# Fitting a nanobody to the surface of YtxJ

How does a binder hold a surface that mixes negative charge, exposed backbone and greasy side chains? Burying a polar group strips away its water, which calls for a new partner, while hydrophobic groups ask mainly for a matching shape. Our site poses both problems. It belongs to YtxJ, a bacillithiol system redox-active protein from Sporosarcina, and our binder is a nanobody. Every structure and outcome here is a computed prediction, and nothing has been measured.

Here is the target: MQELHTIEDWNRVVEQSNHHDPVLVIKHSTTCPISAAGYREFQSFETKIPKYCVIVQTSKDVSRKIDEDTGVKHESPQAILMKNGEVVWHAAHYDIQQSNLKKAVSAI

And here is the starting nanobody: QVQLVESGGGLVQAEGSLRLSCLVSGDTSNLYTSGWYRQAPGKQREFVARINTRDYTKYADSVRGRFTISKDNSKKTLYLQMGSLQPEDTAVYYCRLSGLTEYWGQGTQVTVSS

Structure prediction before any mutation:
Amino acid sequence: MQELHTIEDWNRVVEQSNHHDPVLVIKHSTTCPISAAGYREFQSFETKIPKYCVIVQTSKDVSRKIDEDTGVKHESPQAILMKNGEVVWHAAHYDIQQSNLKKAVSAI
Amino acid sequence: QVQLVESGGGLVQAEGSLRLSCLVSGDTSNLYTSGWYRQAPGKQREFVARINTRDYTKYADSVRGRFTISKDNSKKTLYLQMGSLQPEDTAVYYCRLSGLTEYWGQGTQVTVSS
């Protein structure tokens, strides 16, 4: 799972999703136990869809850019499924579970 | 169940203006992107404009600067303000809302005469 550090990294992810391939992104807070649980669920989820993470404490500008581009209010932890540069699904906190991720991925 | 109903299409002369409306009904809580697409005879449906829940917009190159997408959440209505219309803008225009599922309107015909 690749970490996004810069707005340019995020822009490449959005552009990649514009080529028919969906992407999964998690916003993770390293100081929050709830985020650690959601991060483990997200990381353990087996999929062919590329997975990315943003560490919100060290990449605040990226986290803010994601809010603007997706229109999804920031939460931590937060998982976002993107397709064609658009958000198609998101979940936060204890809703980040492999069963929910599987349902979302299967729906697209 | 989500339903989308377009209106505002019609016949207009080149350089004219039209405003399309899309009335939205049903539960849209899991739909994050609203947009307009169009289909000219013999062509594939193409993207025109979209707007997300924070009003960030994107436009096709062919319409940028001439068309404006907007929404009014209190009226549950999506708009497309079309200016400087050309015969090449003639098409059926469709409203779209999307999340995991996407919904389309029935379309409204726009015809631009020379």

Numbering is sequential along each chain and follows no antibody scheme. At the start, the binder's CDR1 and CDR3 loops lie against the target strand from Glu86 to His90, while CDR2 meets a helix end and the adjoining loop, Glu68 to Gly71. Each variant makes one replacement in the incumbent, the best design so far.

## Around the strand and the acidic helix

We begin in CDR3 with L100F, which scores below the incumbent. The binder's Leu100 makes a backbone-to-backbone hydrogen bond with target Val88 and nestles against Val88, Trp89, Ala104 and Ala107. Phenylalanine loses that bond and rests against Trp89 and His90, suggesting that its ring cannot settle where leucine does.

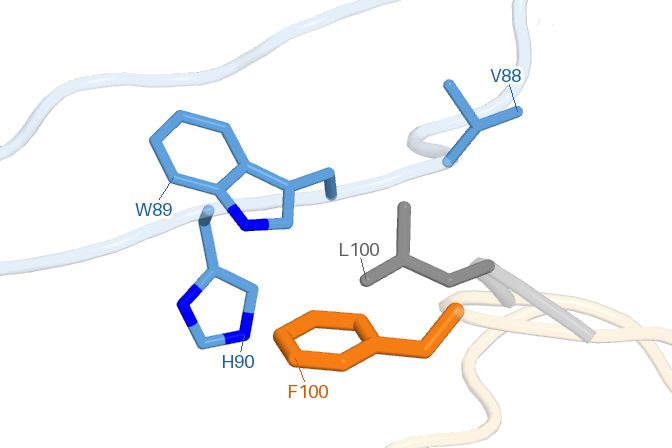
L100F, with the old binder laid onto the new pose, shows the old side chain in gray, the new in orange and target Val88, Trp89 and His90 in blue. In every panel, a dashed line is a polar contact in that particular model; the text goes by what most predictions agree on, which may be fewer bonds.

With K58Y, in CDR2, computed binding goes down. Lysine only grazes target Asn18, and tyrosine only grazes Asp69. Binder Arg54 even gains a salt bridge to target Asp67, so the contacts leave this loss unexplained.

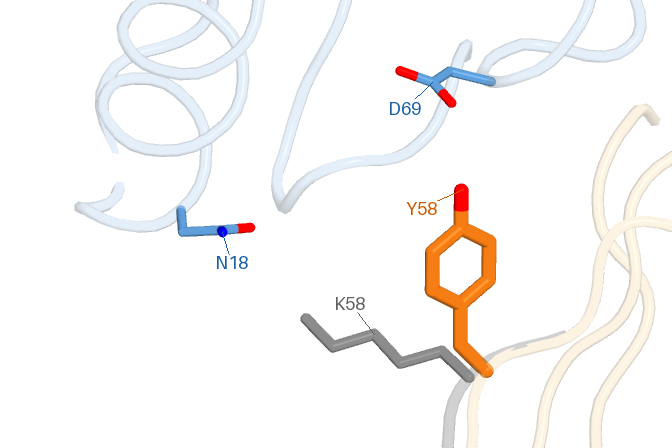
K58Y is shown with target Asn18 and Asp69.

Nearby, Y56R scores about level with the incumbent. Arginine leans on target Glu68 just as tyrosine does, without forming a salt bridge to it. The bridge from binder Arg54 to target Asp67 appears again, with no evident benefit, and we keep the starting design.

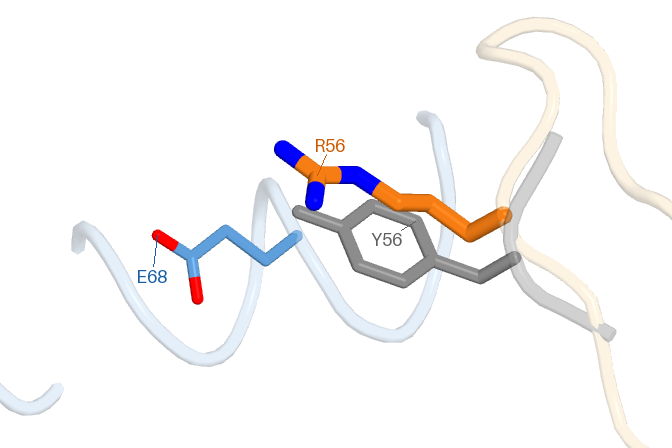
Y56R appears beside target Glu68.

## CDR2 and the target's loops

Now T53Q, and computed binding goes up. Threonine hydrogen-bonds to the backbone of target Gly71, whereas glutamine merely brushes that residue. Losing a bond hardly explains a gain, though perhaps CDR2 sits more comfortably without threonine's branch so close to its backbone. We carry Gln53 forward.

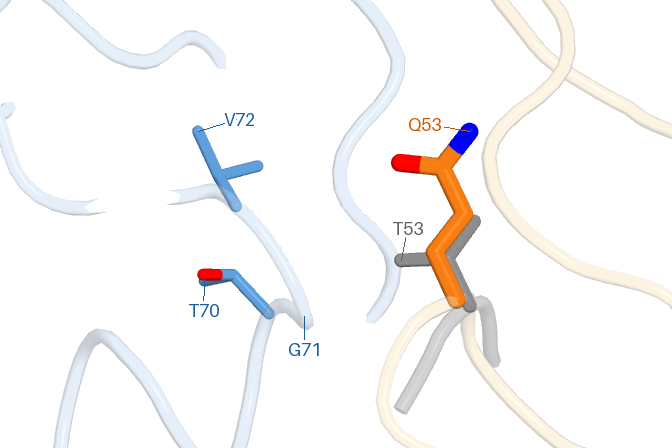
T53Q is drawn with target Thr70, Gly71 and Val72.

At the same position, Q53L scores above the new incumbent. Leucine makes the same glancing contact with target Gly71, so no new interaction accounts for the gain. We can infer that this position does not need a polar side chain. The Leu53 variant becomes the incumbent.

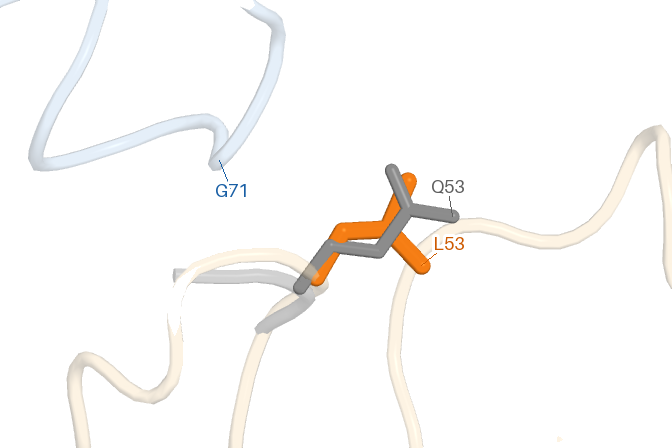
Q53L appears beside target Gly71.

Next comes R50L, which scores far below the incumbent. Binder Arg50 lies against target Glu86, forms a salt bridge with it and hydrogen-bonds to the backbone of Gly85. With leucine, the nanobody cannot be placed reliably on the target. A likely reason is that a hydrocarbon supplies neither the charge nor the hydrogen-bond donors.

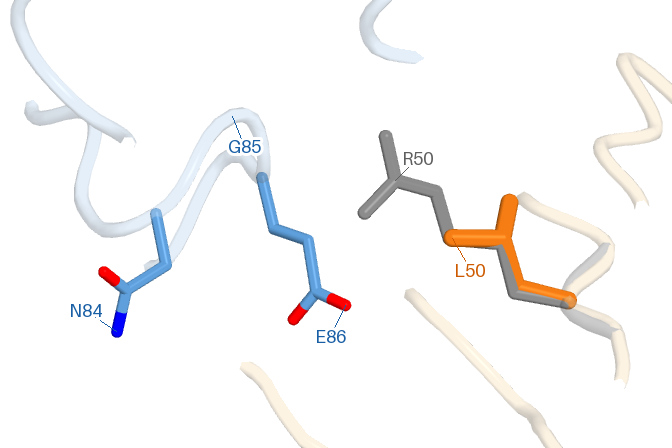
R50L is laid onto the earlier design's pose, with target Asn84, Gly85 and Glu86.

Y56K leaves computed binding essentially unchanged. Tyrosine's packing against target Glu68 gives way to a salt bridge with Asp69, but the new lysine also sits near the target's positive Lys65. Attraction and repulsion may roughly cancel, and Tyr56 stays.

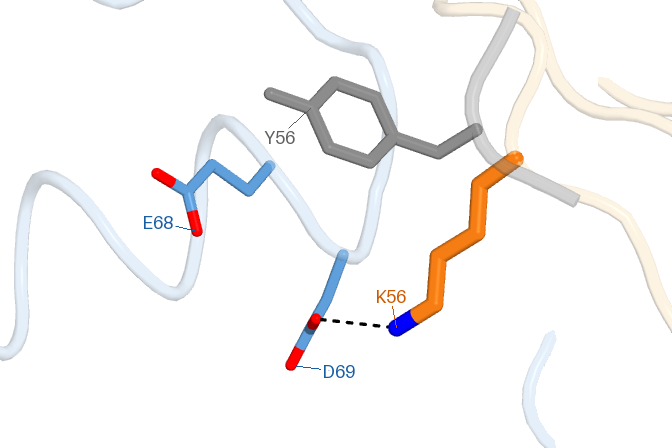
Y56K is shown with target Glu68 and Asp69.

For N52T, computed binding goes down. Binder Asn52 hydrogen-bonds to the backbone of target Glu68 and Asp69 and fits against Thr70 and Gly71. Threonine keeps only the Thr70 contact. The end of a helix typically exposes backbone carbonyls, which an amide probably reaches better than threonine's shorter side chain.

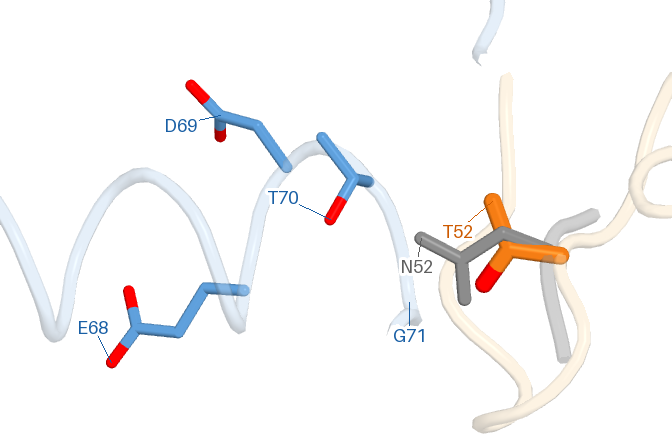
N52T is drawn with target Glu68, Asp69, Thr70 and Gly71.

The N52H variant scores far below the incumbent. No dependable arrangement of the complex emerges, so we have no new contacts to inspect. Histidine can donate a hydrogen bond, but its ring may be too bulky to reproduce asparagine's fit against the target backbone.

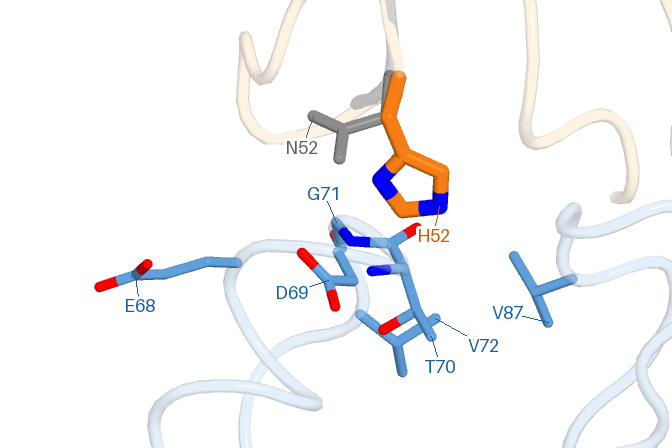
N52H is laid onto the earlier design's pose, with target Glu68 through Val72 and Val87.

One residue along, L53W sends computed binding sharply down. Leucine only skims target Gly71, yet with tryptophan the binding geometry becomes uncertain. A position with little contact may still have little room, and a large, rigid ring could crowd the target loop or CDR2 itself.

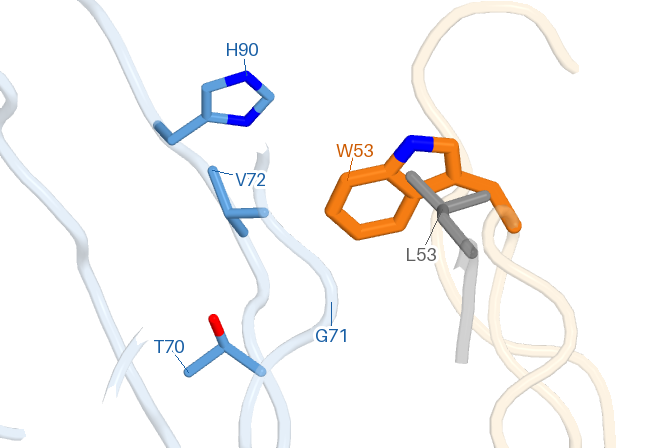
L53W appears with target Thr70, Gly71, Val72 and His90.

## The strand and its surroundings

Back in CDR3, L100G scores below the incumbent. Glycine preserves the backbone hydrogen bond to target Val88 but gives up leucine's packing against Val88, Trp89, Ala104 and Ala107. Binder Arg50 also loses its packing against target Glu86. The backbone bond apparently cannot make up for leaving the hydrophobic patch uncovered.

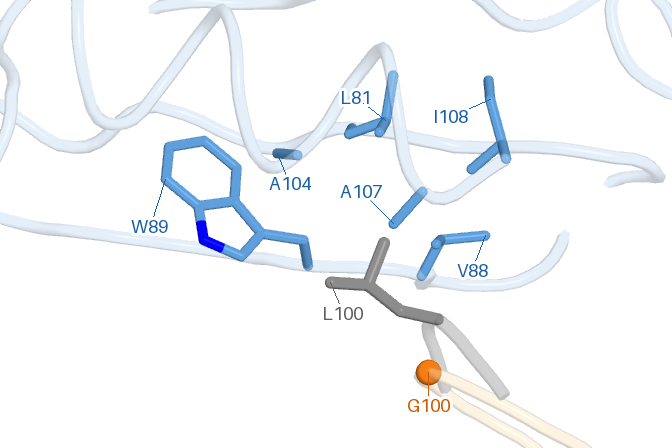
L100G is shown with target Leu81, Val88, Trp89, Ala104, Ala107 and Ile108.

Next door we have T101D, and computed binding goes down. Neither threonine nor aspartate keeps a steady contact with the target, but binder Leu100 loses touch with target Ala104. The effect may be indirect, through a shift in CDR3 or added negative charge near an acidic site.

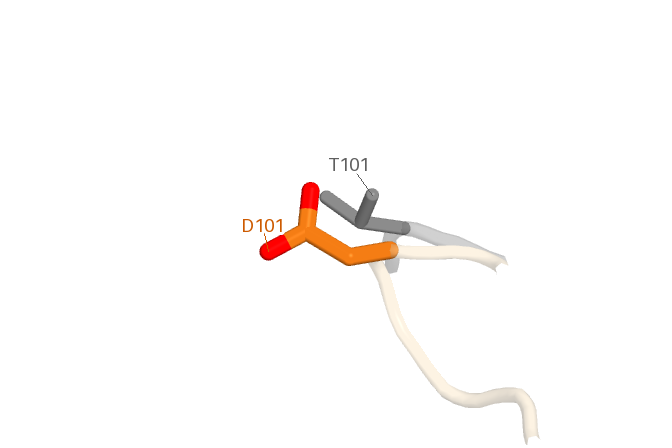
T101D is shown with no target residue close enough to draw.

S98R, also in CDR3, scores about the same as the incumbent. Serine hydrogen-bonds to target Glu86. Arginine forms a salt bridge there, hydrogen-bonds to Asn84 and rests against Val88, but it also approaches the positive Lys83. Repulsion and the cost of ordering a long side chain may offset the extra contacts, and Ser98 stays.

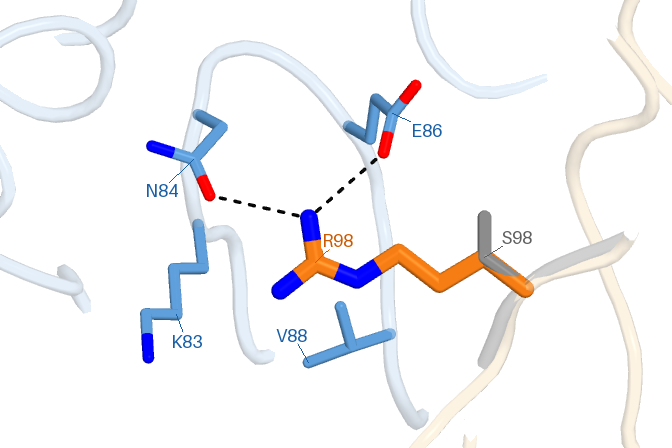
S98R is drawn with target Lys83, Asn84, Glu86 and Val88.

With L53F, in CDR2, computed binding goes down steeply. In place of leucine's light touch on target Gly71, we get a complex that cannot be modelled with confidence. This echoes tryptophan and strengthens the inference that aromatic bulk fits poorly here.

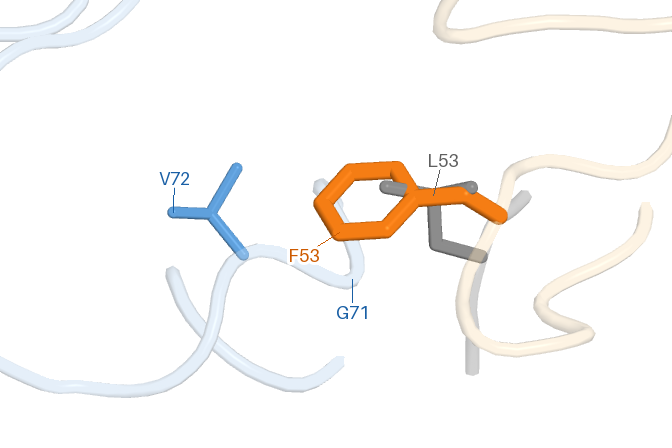
L53F appears with target Gly71 and Val72.

The CDR3 replacement L100Q scores below the incumbent. Like glycine, glutamine retains the backbone bond to target Val88 and loses leucine's packing. Having a side chain of similar size seems insufficient, presumably because a polar amide is a poor match for this greasy patch.

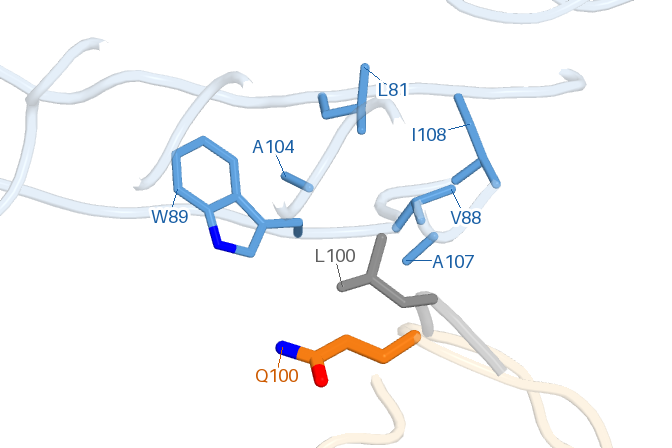
L100Q is shown with target Leu81, Val88, Trp89, Ala104, Ala107 and Ile108.

In CDR1, Y32L takes computed binding down. The incumbent's Tyr32 spreads across target Val72, Val87, Val88, Trp89 and His90, and hydrogen-bonds to both the backbone and side chain of His90. Leucine keeps only the packing against Val87, Val88 and His90. Tyrosine probably suits this spot because it combines a broad ring with a hydroxyl.

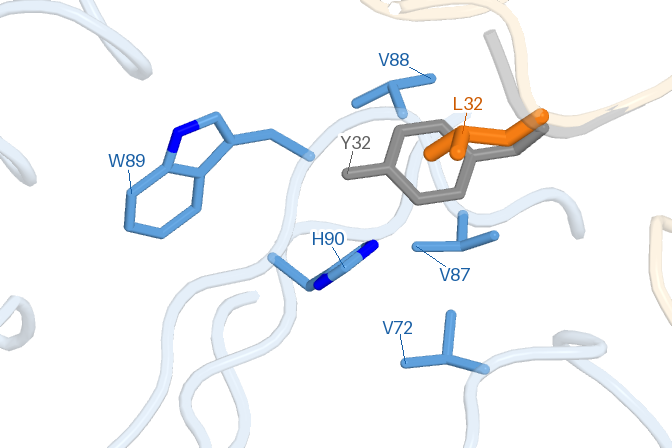
Y32L is drawn with target Val72 and Val87 through His90.

## The whole interface

The best design differs from the start only by T53L, reached by way of glutamine. It scores far above the starting nanobody, and its interface is predicted with confidence. Its Tyr32 also engages the target more fully than at the start, which hints that position 53 acts indirectly.

Here is its sequence: QVQLVESGGGLVQAEGSLRLSCLVSGDTSNLYTSGWYRQAPGKQREFVARINLRDYTKYADSVRGRFTISKDNSKKTLYLQMGSLQPEDTAVYYCRLSGLTEYWGQGTQVTVSS

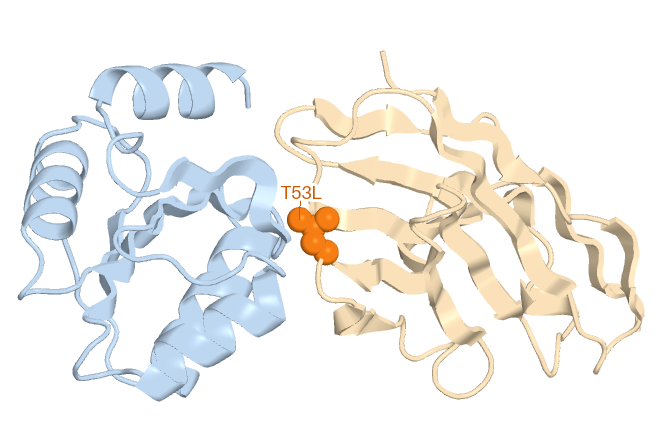
The final complex shows the target in pale blue, the binder in pale orange and the T53L side chain as orange spheres.

So what does this target want? The predictions favor a binder with tyrosine at 32 to cover the strand and bond to target His90, arginine at 50 to pair with target Glu86, asparagine at 52 to meet the backbone at the helix end, and leucine at 100 to cover the hydrophobic patch. Binder Thr33 and Arg96 also contact Glu86, though no variant tests them. At 53, the preference is for a medium-sized, nonaromatic side chain, with leucine the best of those tried.

Binder positions 56 and 98 accept positive charge without a predicted gain, so an extra salt bridge is no guarantee of improvement. The predictions argue against aromatic rings at 52, 53 and 100, against removing the polar interactions at 32, 50 and 52, and against a tiny or polar residue at 100. Even at the margins, they favor keeping Lys58 over tyrosine and Thr101 over aspartate.